A phenylalanine on a strand marked the site on the target, a DUF2190 domain-containing protein. Around it lay valines, an arginine and loops rich in threonine and alanine. The binder was a helical minibinder of 85 residues. Every structure and binding effect here was computed, and none was measured.

Target sequence: MARSARRSRGFMVVSTFTAAPAITGTAQVGQTLTGSNGTIAGGVFASRRWFRDGVVIAGATAATYVVQAADVGKRISQEVTATVTATGGNVSKLSATTAIVIA

Starting binder: SSISSSDEKSLKEIESLLDELAKEKGMPNKNKNILKRIIRNIFRTYPPKERKEAVKSLLEGNFGAKFTGKSKELYNSIIKILESQ

Each mutant was made from the best design so far, the parent, and compared with it. All substitutions were in the binder.

The first mutant was Ile34Tyr + Arg37Glu, both in helix 2. Ile34 rested on target Val44, Thr83 and Thr85, while Arg37 had no lasting contact. The pair was predicted to compromise affinity severely. Tyr34 hydrogen-bonded to the target backbone at Thr85 and Gly88 but left Val44, and binder Asn31 gained a bond to Thr85. The new bonds may not have repaid the lost hydrophobic packing, though the charge reversal could also have hurt.

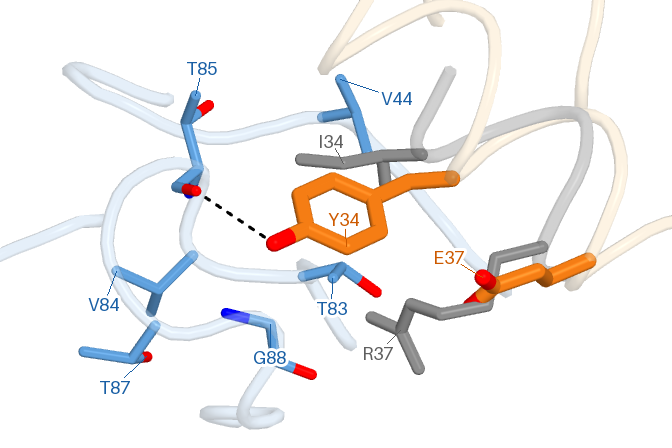
Ile34Tyr + Arg37Glu near target Val44, Thr83, Thr85 and Gly88, with old side chains gray, new ones orange and target residues blue. In every panel, a dashed line is a polar contact in that particular model; the discussion ignores those that don't recur across predictions.

Asn31Asp + Ser57Asp replaced a helix 2 asparagine lying against target Val44 and a helix 3 serine bonded to the backbone of target Thr61. Against the parent, predicted binding was better, and both substitutions were kept. Asp31 stayed on Val44 and hydrogen-bonded to target Thr85. Asp57 met target Phe45 and Ala63 and formed a salt bridge with Arg48. That charge pairing probably helped, though neither substitution was tested alone.

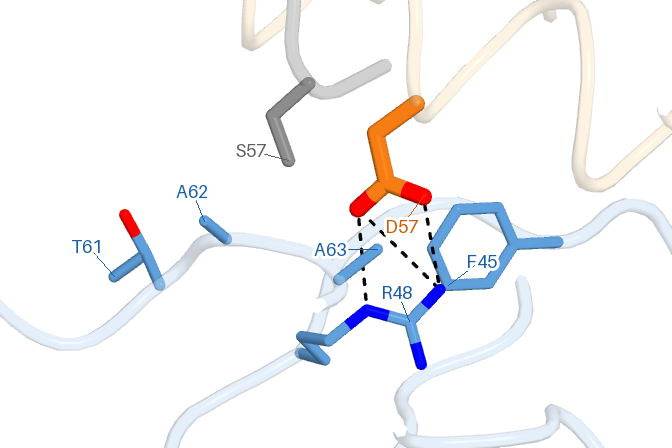
Ser57Asp with target Phe45, Arg48, Thr61 and Ala63.

In Glu13Lys + Gly61Ser, the helix 1 glutamate had no stable partner, and the helix 3 glycine only grazed target Asn37 and Phe45. This mutant was a keeper, modelled to bind better. Ser61 hydrogen-bonded to Asn37 and leaned on Phe45, and binder Asn62 reached target Val44. Lys13 made no lasting contact, so the added hydroxyl seemed the likelier contributor.

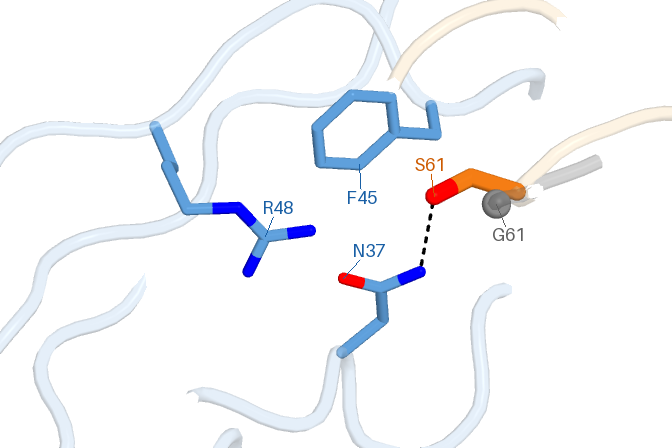
Gly61Ser with target Asn37, Phe45 and Arg48.

Lys30Arg + Glu50Asp changed a helix 2 lysine resting on target Thr85 and a helix 3 glutamate brushing target Gly59. The pair was predicted to weaken affinity, so the parent stayed. Arg30 bonded to the target backbone at Thr85 and Ala86, while the shorter Asp50 lost Gly59. These contacts did not readily explain the decline.

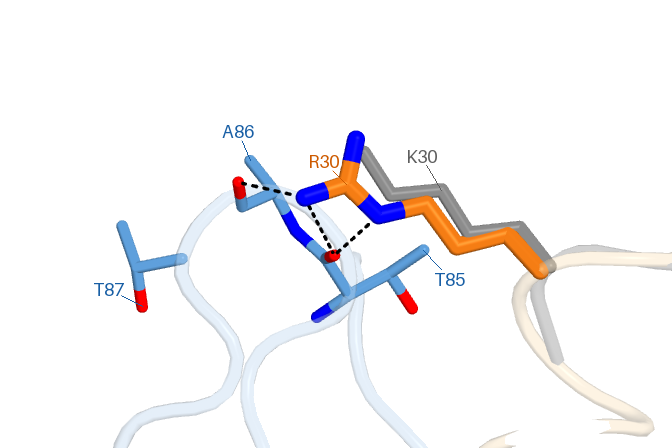
Lys30Arg with target Thr85, Ala86 and Thr87.

Lys30Arg + Asp57Thr + Ser61Asn + Asn62His altered the residues touching target Thr85, Arg48, Asn37 and the Phe45 backbone, respectively. Relative to the parent, computed binding was far worse. The mutant could not be placed reliably on the target. Disturbing a salt bridge and neighbouring hydrogen bonds together plausibly loosened helix 3.

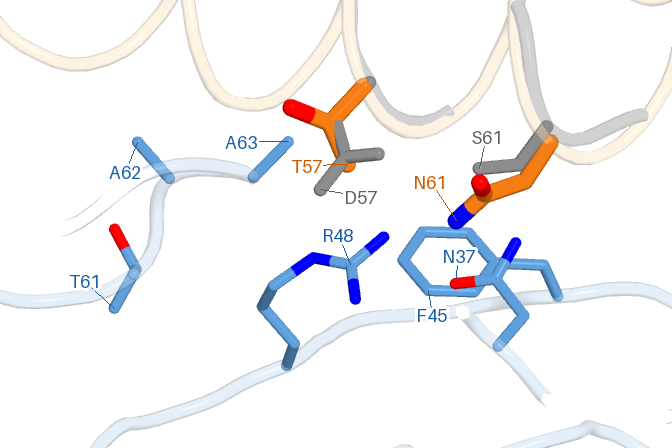
Asp57Thr and Ser61Asn laid onto the parent's pose, near target Asn37, Phe45 and Arg48.

Asp31Met + Ile34Asn changed two residues on target Val44, which also touched target Thr85 and Thr83, respectively. The mutant was dropped, expected to bind far worse. No trustworthy complex emerged. Methionine cannot make aspartate's hydrogen bond well, and asparagine probably suited the hydrophobic patch poorly.

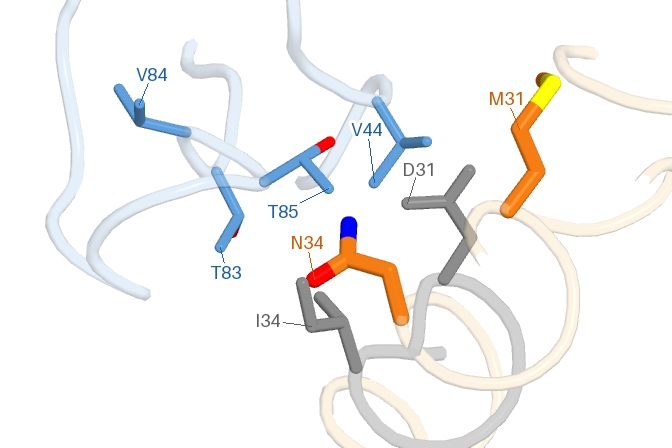
Asp31Met + Ile34Asn with target Val44, Thr83 and Thr85.

In Lys30Leu + Arg37Thr, the lysine lay on target Thr85 and the arginine skimmed target Gly88. The substitutions were predicted to cut affinity sharply. The binding geometry was uncertain. Helix 2 may have needed long, positively charged side chains here, but their modest contacts left the size of the loss unexplained.

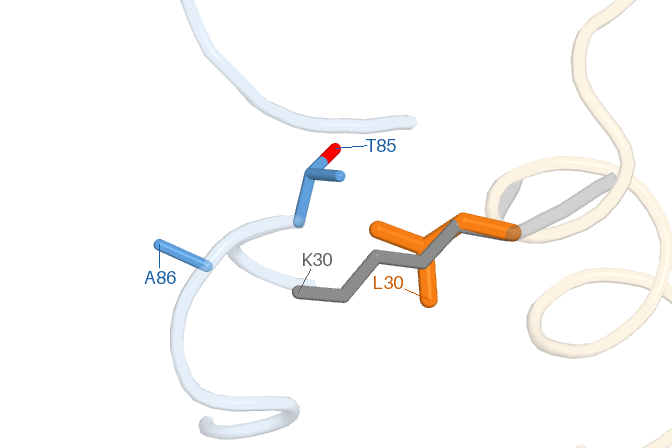
Lys30Leu laid onto the parent's pose, near target Thr85 and Ala86.

Next came Lys30Arg + Asp31Glu + Glu53Asp + Phe67Leu. Lys30 touched target Thr85, and Asp31 touched Val44 and Thr85. Glu53 in helix 3 and Phe67 in a loop had no persistent contacts. Compared with the parent, modelled binding was better, and all four were carried forward. Arg30 bonded to the target backbone at Thr85 and Ala86, Glu31 kept Val44 but lost the Thr85 bond, and Asp53 grazed target Ala62. Binder Asp57 gained a bond to the backbone of target Ala63, while Asn62 left Val44. Arginine's hydrogen-bond donors suit exposed loop carbonyls, but the same bonds had appeared in Lys30Arg + Glu50Asp, so the accompanying substitutions evidently mattered.

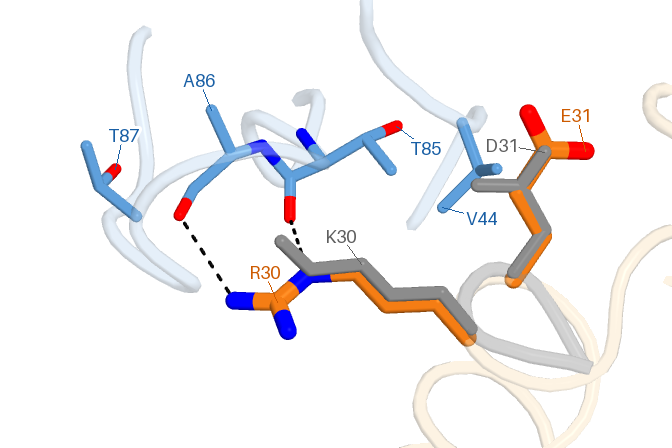
Lys30Arg and Asp31Glu with target Val44, Thr85 and Ala86.

In Asp7Glu + Glu31Asp + Glu50Asp + Lys56Arg, Glu31 sat on target Val44 and Glu50 brushed target Gly59. Asp7 in helix 1 and Lys56 in helix 3 had no regular partners. The mutant was set aside, predicted to bind worse. Asp31 regained the Thr85 bond and binder Asn62 returned to Val44, but Asp50 lost Gly59 and Asp57 lost its bond to target Ala63. Glu50Asp had now accompanied two declines, making it a suspect, though unproven.

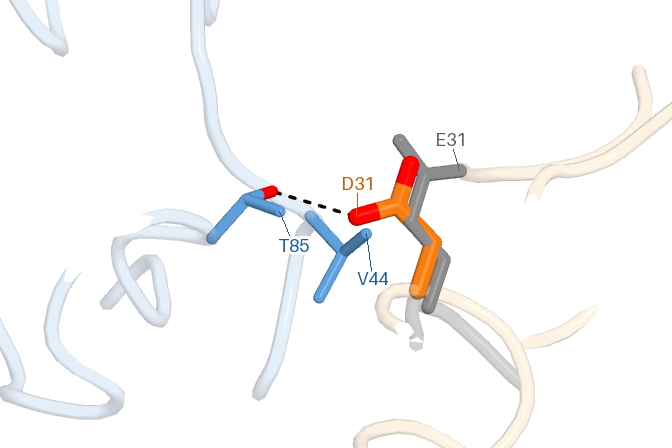
Glu31Asp with target Val44 and Thr85.

Arg30Trp + Tyr46Met + Glu50Thr + Asp57Tyr replaced the arginine bonded to target Thr85 and Ala86, a loop tyrosine on target Thr61, the glutamate near target Gly59 and the partner of target Arg48. The set was predicted to damage affinity badly. No dependable pose was found. The salt bridge could no longer form, and bulky rings may have fitted these polar spots poorly.

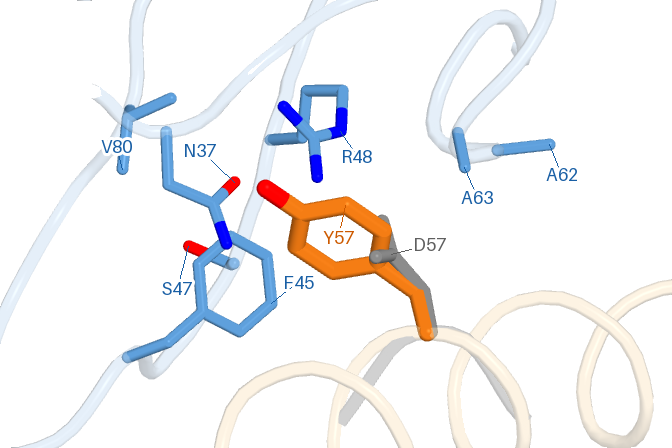
Asp57Tyr laid onto the parent's pose, near target Phe45, Arg48 and Ala63.

Lys56Gln + Ser61Gly changed a lysine without lasting contacts and the serine that engaged target Asn37 and Phe45. Against the parent, predicted binding was far worse. Gly61 hardly reached either residue, binder Tyr46 left target Thr61, and Asp57 lost its bond to target Ala63. With Gln56 also unengaged, this strengthened the case that serine helped seat helix 3.

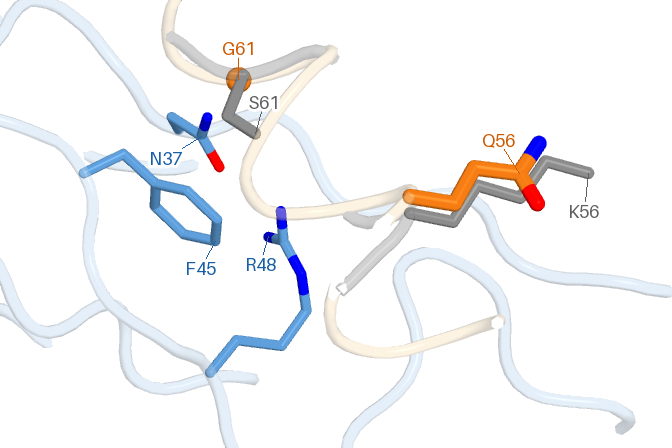
Lys56Gln + Ser61Gly with target Asn37, Phe45 and Arg48.

Glu50Arg + Asp57Lys reversed two charges, one beside target Gly59 and one paired with target Arg48. The mutant was discarded, computed to bind far worse. Its placement was unresolved, but repulsion between Lys57 and Arg48 was a reasonable explanation.

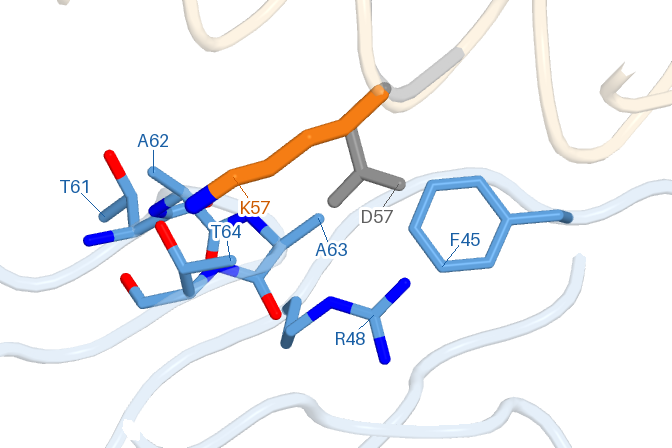
Asp57Lys laid onto the parent's pose, near target Phe45, Arg48 and Ala63.

In Glu31Leu + Ile34Thr, both original residues covered target Val44, and Ile34 also met target Thr83. The pair was predicted to reduce affinity greatly. The model gave no reliable contacts. Threonine may have been too small and polar to replace isoleucine, although leucine could have carried its own cost.

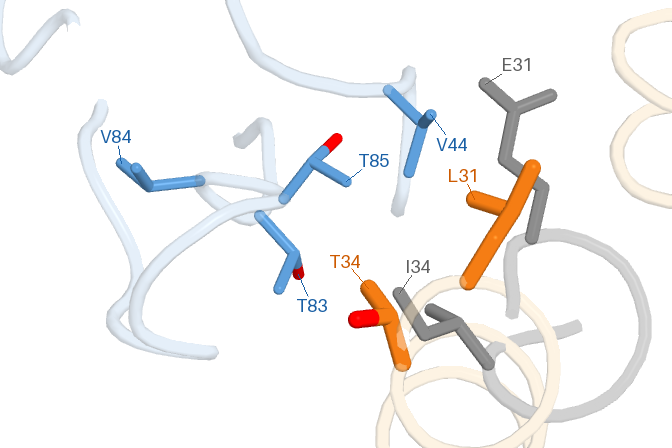
Glu31Leu + Ile34Thr with target Val44, Thr83 and Thr85.

Ile34Leu + Leu35Glu + Glu50Ala + Asn62Leu changed two helix 2 residues on target Val44, the glutamate near target Gly59 and the asparagine bonded to the backbone of target Phe45. Beside the parent, expected binding was far worse. No convincing arrangement appeared. A charge against valine and the loss of the amide were both plausible causes.

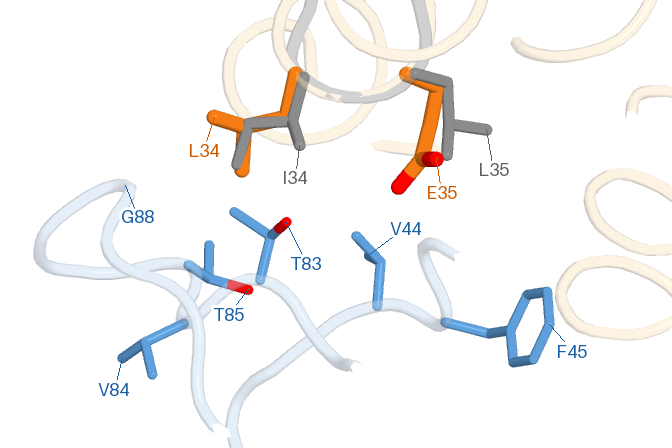
Ile34Leu and Leu35Glu laid onto the parent's pose, near target Val44, Phe45 and Thr83.

Glu31Ala + Ser61Gln shortened the residue on target Val44 and lengthened the one on target Asn37 and Phe45. The mutant was dropped, modelled to bind far worse. Ala31 scarcely reached Val44. Gln61 kept the Asn37 bond and Phe45 contact, but binder Asp57 lost its bond to target Ala63. Thinner packing, or a shift to accommodate glutamine, might have been responsible.

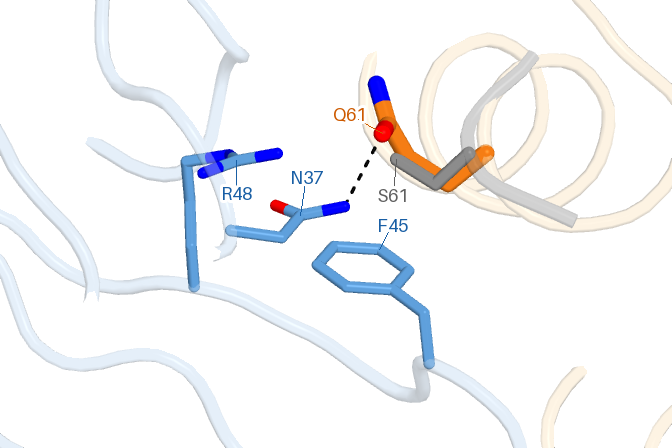
Ser61Gln with target Asn37, Phe45 and Arg48.

Glu50Ser + Asn62Met replaced the helix 3 residues that brushed target Gly59 and bonded to the backbone of target Phe45. The substitutions were predicted to compromise affinity heavily. The binder adopted a different pose, with Met62 against target Arg75 and Ser50 unengaged. The asparagine's amide had probably helped fix the original orientation.

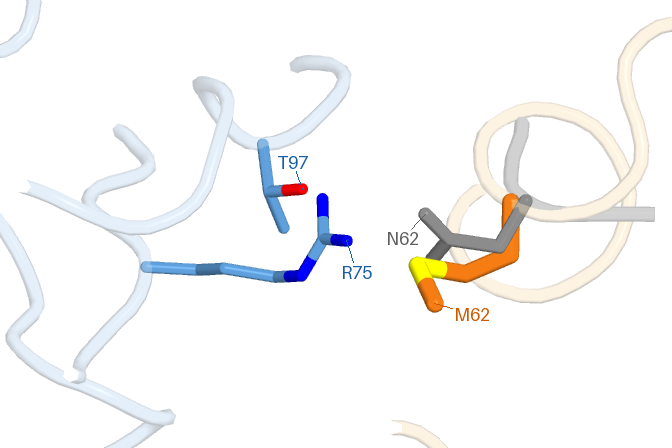
Asn62Met near target Arg75 and Thr97, with the parent laid onto the new pose.

The best design was therefore the eighth mutant, predicted to bind far better than the start. In all it carried Glu13Lys + Lys30Arg + Asn31Glu + Glu53Asp + Ser57Asp + Gly61Ser + Phe67Leu.

Final binder: SSISSSDEKSLKKIESLLDELAKEKGMPNREKNILKRIIRNIFRTYPPKERKDAVKDLLESNFGAKLTGKSKELYNSIIKILESQ

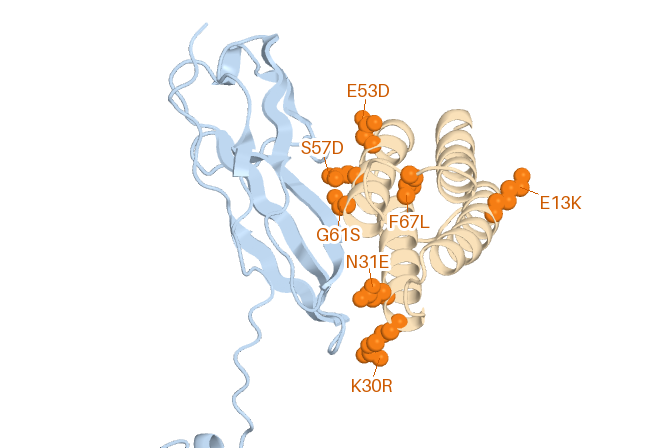
The final complex, with the target pale blue, the binder pale orange and side chains that differ from the start as orange spheres.

On helix 2, the predictions favored hydrophobic cover: Ile34 and Leu35 over target Val44, and Ile38 on target Ala46. Beside these they favored an acidic residue at 31 and a long basic one at 30, where arginine reached the target backbone at Thr85 and Ala86. On helix 3, Leu58 lay against target Phe45 and Ala46 among three preferred polar residues: aspartate at 57 for target Arg48, a small serine at 61 for target Asn37, and asparagine at 62 for the Phe45 backbone.

The predictions argued against polar or aromatic replacements at 34, charge at 35, nonpolar residues at 30, 31 or 62, loss of the acid at 57, and glycine or larger amides at 61. Every mutant that replaced Glu50 also fared worse, despite its faint contact. Because substitutions always came in combination, each of these preferences remained an inference.